Interviewer: The target is a DUF2470 domain-containing protein from Planctomycetia, possibly just one domain of it.

Target: MKLETPDGRLFTLDVDGYEFPDEELGPTEDNPADEFESGRFLIVSHTFCNSDGEWRASGPTMTTSELQRLAEWLESIRDSNVSQSGVYFTERDLEFTVDDSGSILRVHVFRDFLPSWIGSADAVTIDFPIACVQFDRVIESLRLQLTQFPGRPPIQDATEQTDEREPE

Starting binder: LGKLTEEEKKTIEESIELIEKYKGKKLNVSDFETEDKIKFLHSKLYKVSVTTDDEEIKEEAIELMRLLVNIVKSHQ

Computed backbone of the complex, before any changes:
């Protein structure tokens, strides 16, 4: 996925793989990770560019479910059907928001993803005018990466838990 | 213990503090800030549990994860 502006602002998102490809997934007494998807993170590489410079970071940016939610949220913006102002991740290094007017897509960078030259600042933001966003290409890139690294379903008892959690 | 980063030590300390705070108590279902903090700590403890070579640290991380889950799941 790539966000860019004519003046050289940049954000990229490239999935490298699963953080824990060989771990057993499921809600058991011996595997509490599936309760909060703690074993389902992706390793993701990023390039950032703002007026101060260009930098890269890599880490467990998001789970497969969180990446799917980002793709769906971007579709909602493209379709003028925005249901929420942003996408937030369990890992607190990255956030996405859209402003109240729906004209700016903002990438927020925190903690371990901050550039090495940052002083005492707690965050960096990079603003992308919505008019600069190639939504169809961005969304297609995310969905292709989800095809390459699909969600691994929880090993839950689907019969009893599905009945208890049948919604609406 | 000296194998842990400062962030990992802080994660363990914060998890213990939160577990003690909610000992014998239920998390309010509308307390999203505490639930989000629990999910964050749980994700960090999971990474400790799968990366450490120290069996005592691994067992502690897994136990802290279970106790954190119990805070959230005790909502009834």
């Amino acid at each position: 996925m790539k966000l860019e502006t004519p003046d050289g602002r940049l954000f990229t998102l490239d999935v490298d793989g699963y953080e824990f490809p060989d771990e057993e997934l499921g809600p058991t007494e011996d595997n509490p990770a599936d309760e909060f998807e703690s074993g389902r993170f992706l390793i993701v590489s990023h390039t950032f560019c703002n007026s101060d410079g260009e930098w890269r970071a890599s880490g467990p940016t998001m789970t497969t479910s969180e990446l799917q939610r980002l793709a769906e949220w971007l579709e909602s913006i493209r379709d003028s059907n925005v249901s929420q102002s942003g996408v937030y991740f369990t890992e607190r290094d990255l956030e996405f928001t859209v402003d109240d007017s729906g004209s700016i897509l903002r990438v927020h960078v925190f903690r371990d993803f901050l550039p090495s030259w940052i002083g005492s600042a707690d965050a960096v933001t990079i603003d992308f005018p919505i008019a600069c966003v190639q939504f169809d290409r961005v969304i297609e890139s995310l969905r292709l990466q989800l095809t390459q690294f699909p969600g691994r379903p929880p090993i839950q008892d689907a019969t009893e838990q599905t009945d208890e959690r049948e919604p609406e | 213990l000296g194998k842990l980063t400062e962030e990992e030590k802080k994660t363990i300390e914060e998890s213990i503090e939160l577990i003690e705070k909610y000992k014998g108590k239920k998390l309010n279902v509308s307390d999203f800030e505490t639930e989000d903090k629990i999910k964050f700590l749980h994700s960090k403890l999971y990474k400790v549990s799968v990366t450490t070579d120290d069996e005592e640290i691994k067992e502690e991380a897994i136990e802290l994860m279970r106790l954190l889950v119990n805070i959230v799941k005790s909502h009834q």

Designer: All structures and binding outcomes here come from computation, not measurement.

Interviewer: The first round is H42D. Binder His42, in helix 2, rests on target Phe36 and hydrogen-bonds to Ser38 and the Pro32 backbone. Which way does that push binding?

Designer: Downward, in the prediction, and no reliable pose emerges. Aspartate probably cannot replace the ring's packing, and it brings negative charge to an acidic surface.

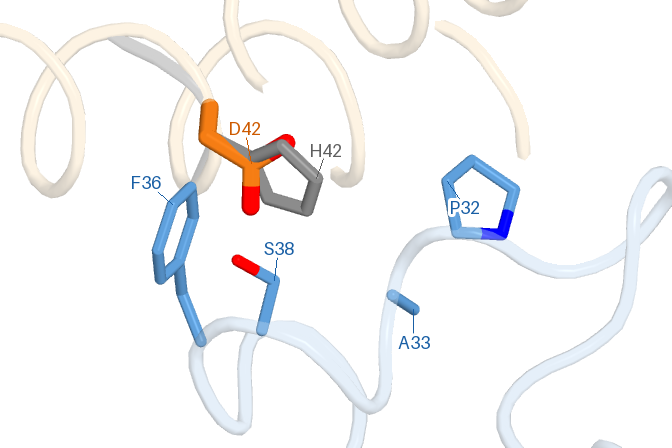
H42D overlaid on the earlier pose near target Pro32, Phe36 and Ser38, with the old side chain gray, the new orange and target residues blue. In every panel, a dashed line is a polar contact in that particular model; the text counts only contacts that most of the models share.

Interviewer: Binder Lys39 touches target Phe36, while Lys47 touches Phe20 and forms salt bridges with Glu19 and Glu91. What are K39Y and K47Y likely to do?

Designer: They are predicted to diminish binding greatly. The pose is uncertain, but tyrosine cannot form those salt bridges, which may contribute.

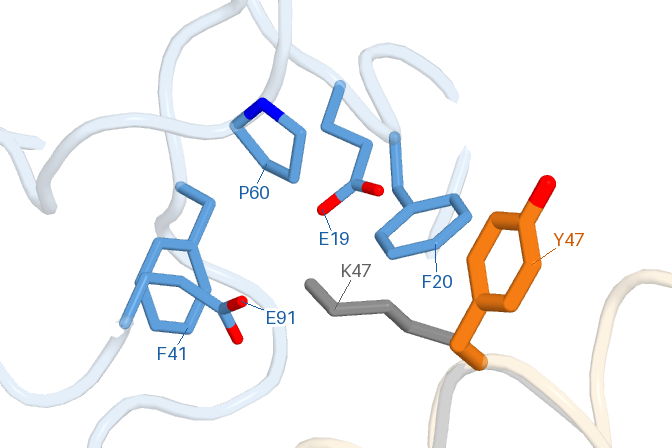
K47Y overlaid on the earlier pose near target Glu19, Phe20 and Glu91.

Interviewer: Binder Val69, in helix 3, lies against target Glu35 and Phe36. Does the binder attach better after V69G?

Designer: No, it is predicted to attach less well, with no dependable pose. Glycine removes the side chain and may loosen the helix.

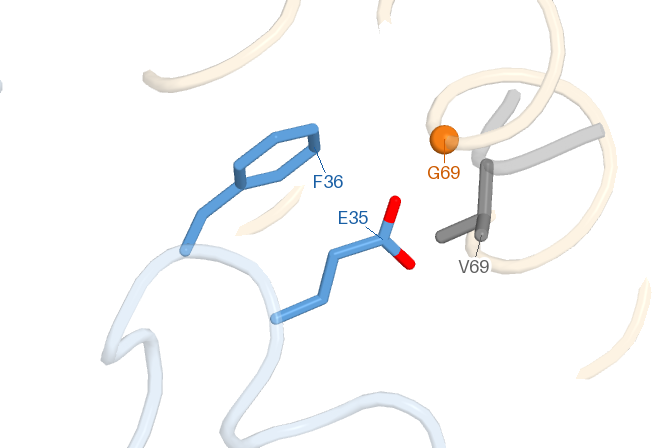
V69G beside target Glu35 and Phe36.

Interviewer: Binder Ser43 touches target Phe41 and hydrogen-bonds to Glu91 and, through its backbone, Ser38. Binder Arg66 grazes target Glu29, Asp30 and Pro32. Do S43H and R66N enhance binding?

Designer: Yes, predicted binding rises greatly, making this the reference, the design to beat. His43 keeps serine's contacts, adds a hydrogen bond to target Glu19, and packs against Ser38, Pro60 and Glu91. Asn66 settles on target Pro32. A polar ring plausibly fills this site while satisfying both glutamates, though the substitutions share the credit.

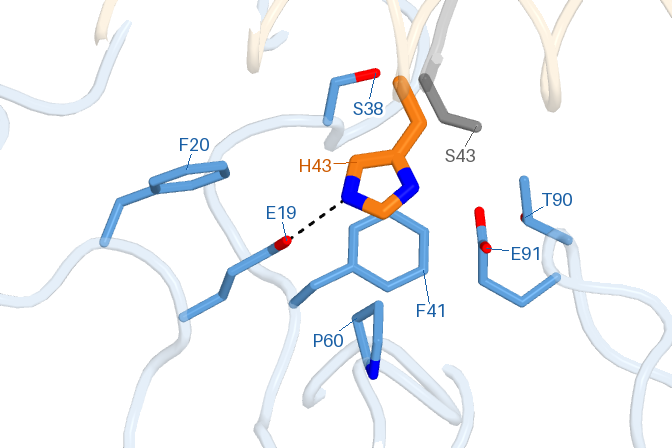
S43H among target Glu19, Ser38, Phe41, Pro60 and Glu91.

Interviewer: I'm considering ordering F32Y with V50K. Binder Phe32, in a loop, has no lasting target contact; Val50 touches target Phe20 and Glu23. Better or worse than the reference?

Designer: Better, by prediction, so both carry forward. Tyr32 also lacks lasting contact, and Lys50 touches only target Phe20. The contacts don't explain the gain, though positive charge may suit the acidic surroundings.

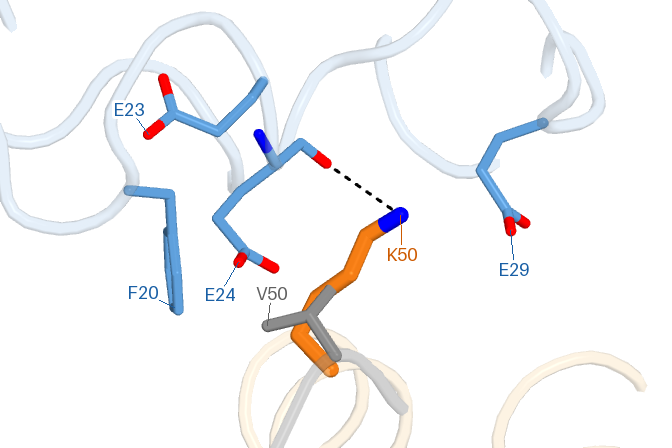
V50K near target Phe20, Glu23 and Glu24.

Interviewer: Binder Asp36 hydrogen-bonds to target Tyr88 and pairs with Arg92; Tyr46 covers target Phe20, Ser38 and Gly39. Where do D36H and Y46K send binding?

Designer: Sharply downward, as modelled. His36 hydrogen-bonds to target Arg92 and the Phe89 and Thr90 backbone, but the salt bridge goes. Lys46 pairs with target Glu23 and loses Gly39. The new bonds apparently cannot make up for the lost ring and charge pair.

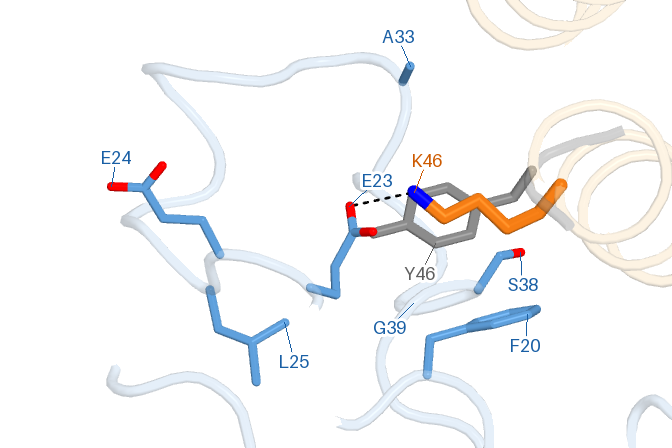
Y46K near target Phe20, Glu23, Ser38 and Gly39.

Interviewer: Binder Lys39 leans on target Phe36, and Lys50 on Phe20. What should K39Q with K50R do?

Designer: They are expected to diminish binding. Both new residues keep those partners, so the contacts leave the drop unexplained.

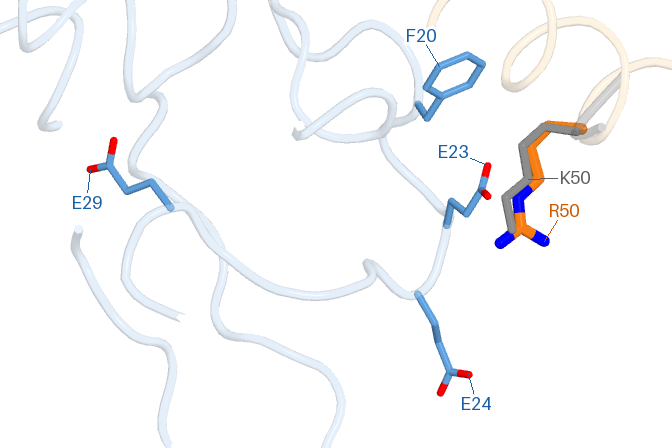
K50R near target Phe20 and Glu23.

Interviewer: Binder His43 bridges target Glu19 and Glu91, and Lys47 currently touches Phe20. Is attachment better after H43L and K47H?

Designer: No, it is expected to be much poorer. Leu43 packs against target Ser38, Phe41, Thr90 and Glu91 but cannot hydrogen-bond to the glutamates. His47 keeps Phe20 and bonds to Glu19, yet is probably mostly uncharged. Either substitution could leave those acids poorly partnered.

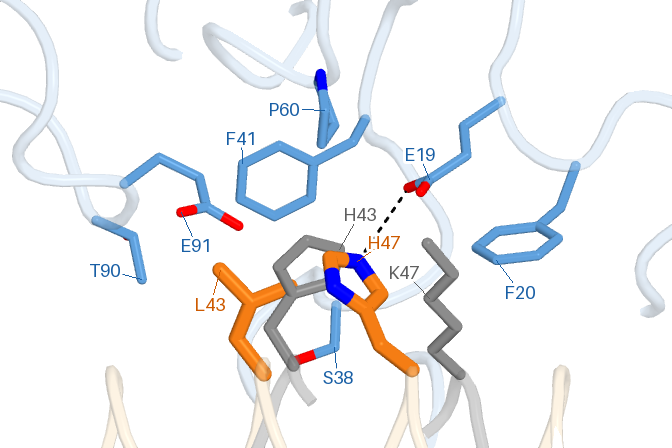
H43L and K47H near target Glu19, Phe20, Phe41 and Glu91.

Interviewer: Back to the binder lysines on target Phe36 and Phe20: do K39I and K50P enhance binding?

Designer: No, computed binding falls steeply. Ile39 touches target Phe36 and Thr90, but Pro50 has no stable contact, and binder Asp36 lets go of target Tyr88. Proline may also distort helix 2.

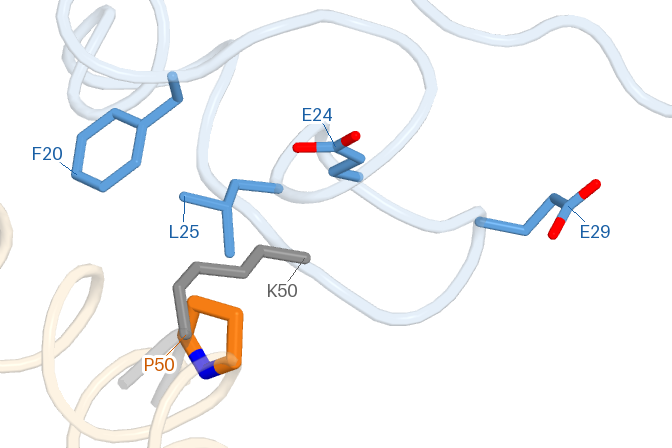
K50P near target Phe20 and Glu24.

Interviewer: Binder Tyr22, in helix 1, makes no consistent target contact. If I order Y22H, is it better or worse?

Designer: Better in the model, and it becomes the reference. His22 makes no consistent contact either. However, the backbone of binder Asn28 now hydrogen-bonds to target Arg111, and binder Tyr32 meets target Arg92. The effect seems indirect, perhaps through repositioning that loop.

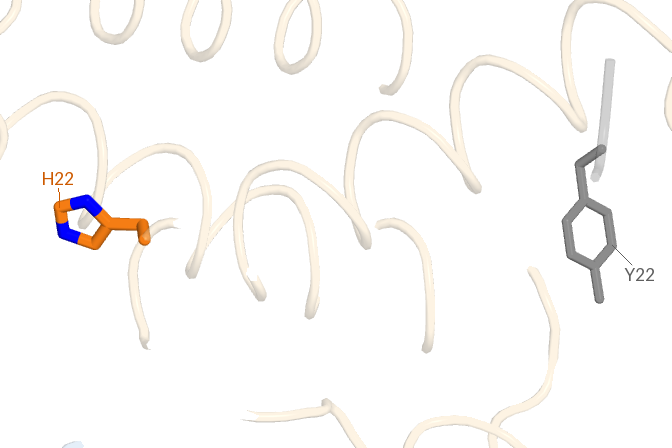
Y22H with the old binder overlaid on the new pose, and no target residue near enough to draw.

Interviewer: Binder His43 still bridges the two glutamates, and Lys50 now pairs with target Glu23 while touching Phe20. Which way do H43F and K50R move binding?

Designer: Far downward, the prediction says. Phe43 reproduces histidine's packing without its side-chain hydrogen bonds, and Arg50 keeps target Phe20 but loses Glu23. Ring shape alone seems insufficient, although either substitution could be responsible.

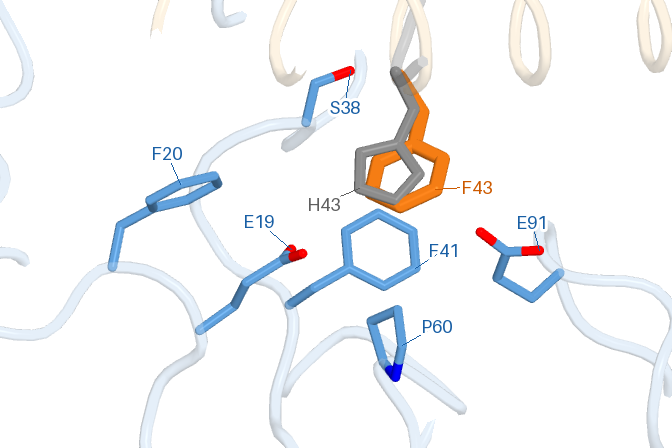
H43F among target Glu19, Phe41, Pro60 and Glu91.

Interviewer: H43V replaces that same bridging histidine, and K47I replaces a binder lysine now paired with target Glu19 and touching Phe20. What is the likely effect?

Designer: Predicted binding is much weaker, with no trustworthy pose. Two nonpolar side chains presumably strand the target's glutamates.

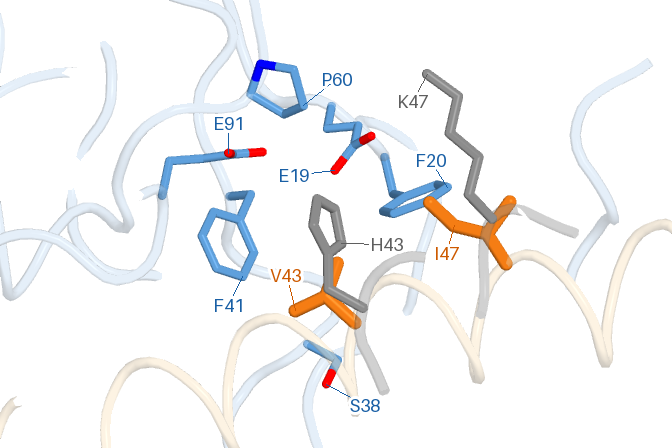
H43V and K47I near target Glu19, Phe20 and Glu91.

Interviewer: Binder Val69 contacts target Glu35 and Phe36, and Lys73 pairs with Glu35. Does it attach better with V69A and K73R?

Designer: No, about as before in the prediction, so the reference stays. Ala69 touches only Glu35, and Arg73 preserves the salt bridge. Unlike glycine, alanine favors helices and retains a methyl group, which may suffice.

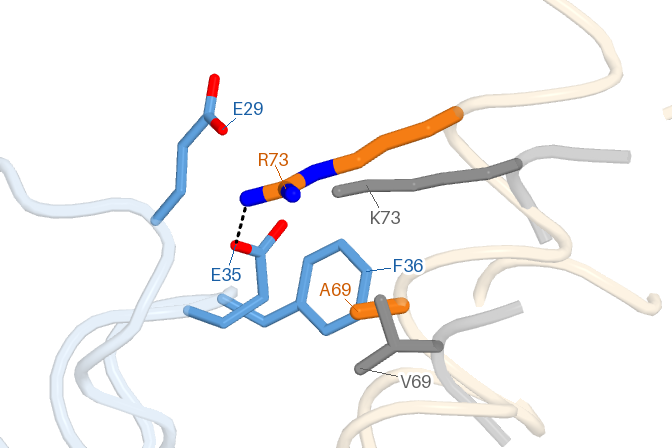
V69A and K73R beside target Glu35 and Phe36.

Interviewer: Binder Lys39 sits on target Phe36, and Lys50 engages Phe20 and Glu23. Do K39D and K50R enhance binding?

Designer: No, they reduce modelled binding. Asp39 only brushes target Phe36 and Thr90, probably being too short, and Arg50 again touches Phe20 without the salt bridge.

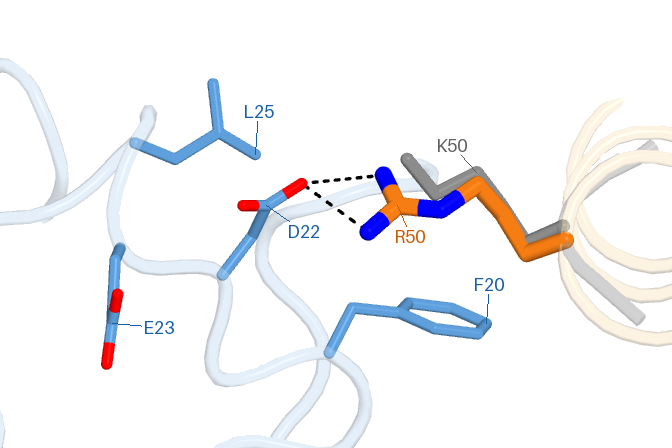
K50R near target Phe20, Asp22 and Glu23.

Interviewer: Binder Lys44 forms a salt bridge with target Glu91. Would ordering K44R get me better or worse binding?

Designer: Neither; predicted binding is about the same, and Lys44 stays. Arginine keeps the bridge, suggesting either positive side chain serves.

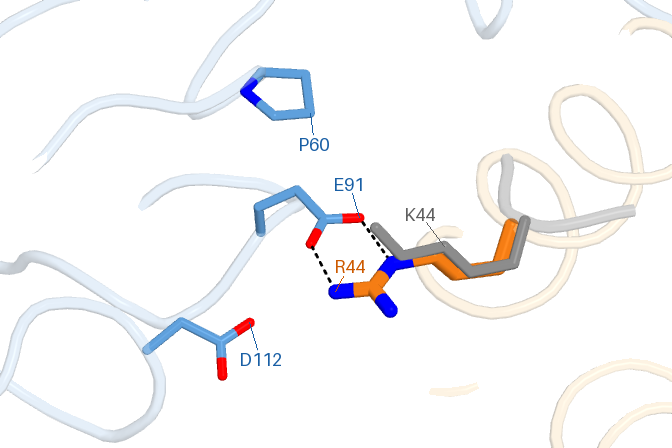
K44R near target Pro60, Glu91 and Asp112.

Interviewer: Binder His42 touches target Phe36 and hydrogen-bonds to Ser38; Asn66 skims target Pro32. In which direction do H42N and N66S push binding?

Designer: Strongly downward, as computed. Both keep those contacts, so the local picture explains little. Elsewhere, binder Asn28 loses its bond to target Arg111 and binder Lys23 approaches that like-charged arginine, perhaps reflecting a shifted fit.

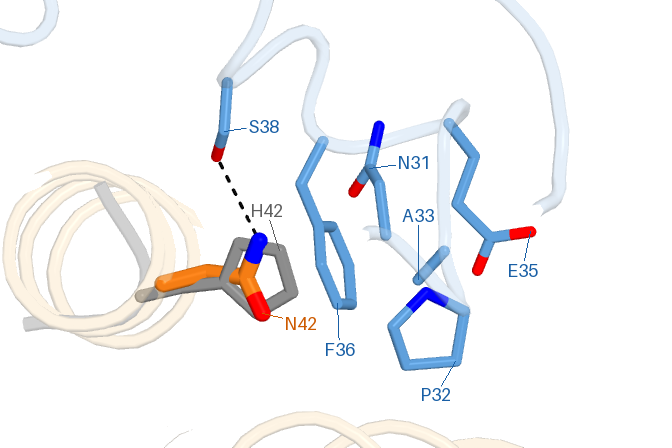
H42N near target Pro32, Phe36 and Ser38.

Interviewer: Binder Asp36 pairs with target Arg92, and Lys39 rests on Phe36. What are D36E and K39N likely to do?

Designer: They are predicted to diminish binding considerably. Glu36 holds no lasting contact, Asn39 hardly reaches target Phe36 and Thr90, and the binder loop loses contacts with target Arg92 and Arg111. Side-chain length may matter as well as charge.

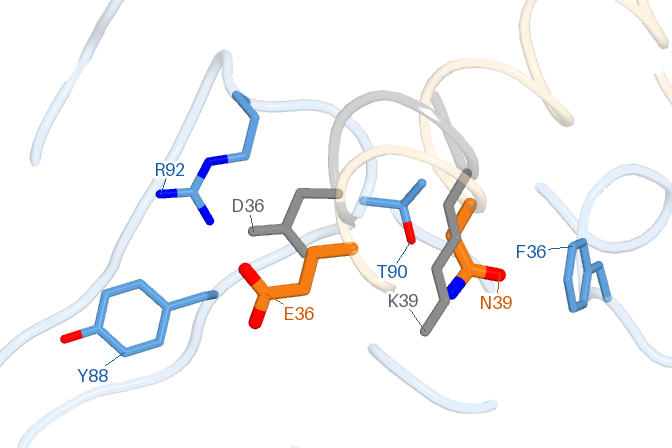
K39N and D36E near target Phe36, Thr90 and Arg92.

Interviewer: Which design comes out best overall?

Designer: The one carrying S43H, R66N, F32Y, V50K and Y22H, predicted to bind far better than the start, with a confidently modelled interface.

Its sequence: LGKLTEEEKKTIEESIELIEKHKGKKLNVSDYETEDKIKFLHHKLYKVSKTTDDEEIKEEAIELMNLLVNIVKSHQ

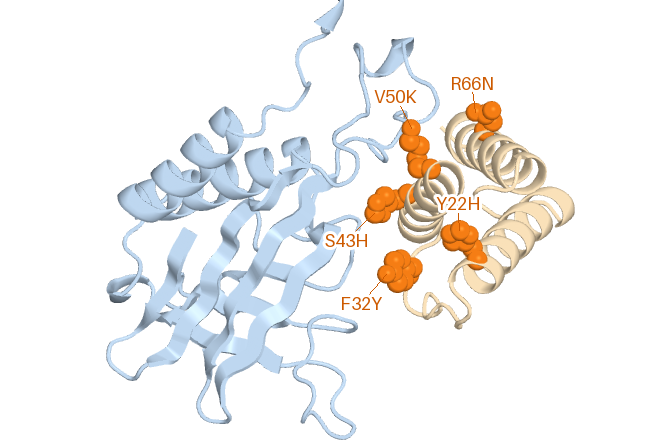
The final complex, with the target pale blue, the binder pale orange and side chains changed from the start as orange spheres.

Interviewer: What does this target want from a binder?

Designer: The predictions favor a helix 2 that offers both packing and polar partners to an aromatic, acidic surface. Binder His43 sits centrally, bonding to target Glu19 and Glu91. Around it, Lys47, Lys44 and Lys50 pair with target Glu19, Glu91 and Glu23, respectively, while binder Tyr46 covers target Phe20.

Target Phe36 is met by binder His42, the long Lys39, Val69 and Val72. Target Arg92 and Arg111 take the binder's short, acidic Asp36 and its Asn28–Tyr32 loop, apparently helped by His22. Arginine is tolerated at binder position 44, as are alanine at 69 and arginine at 73 together.

The predictions disfavor aspartate at binder position 42 and glycine at 69. They also argue against nonpolar residues at 43, arginine or proline at 50, and replacing Asp36, Lys39, Tyr46 or Lys47, though that evidence comes only from paired substitutions.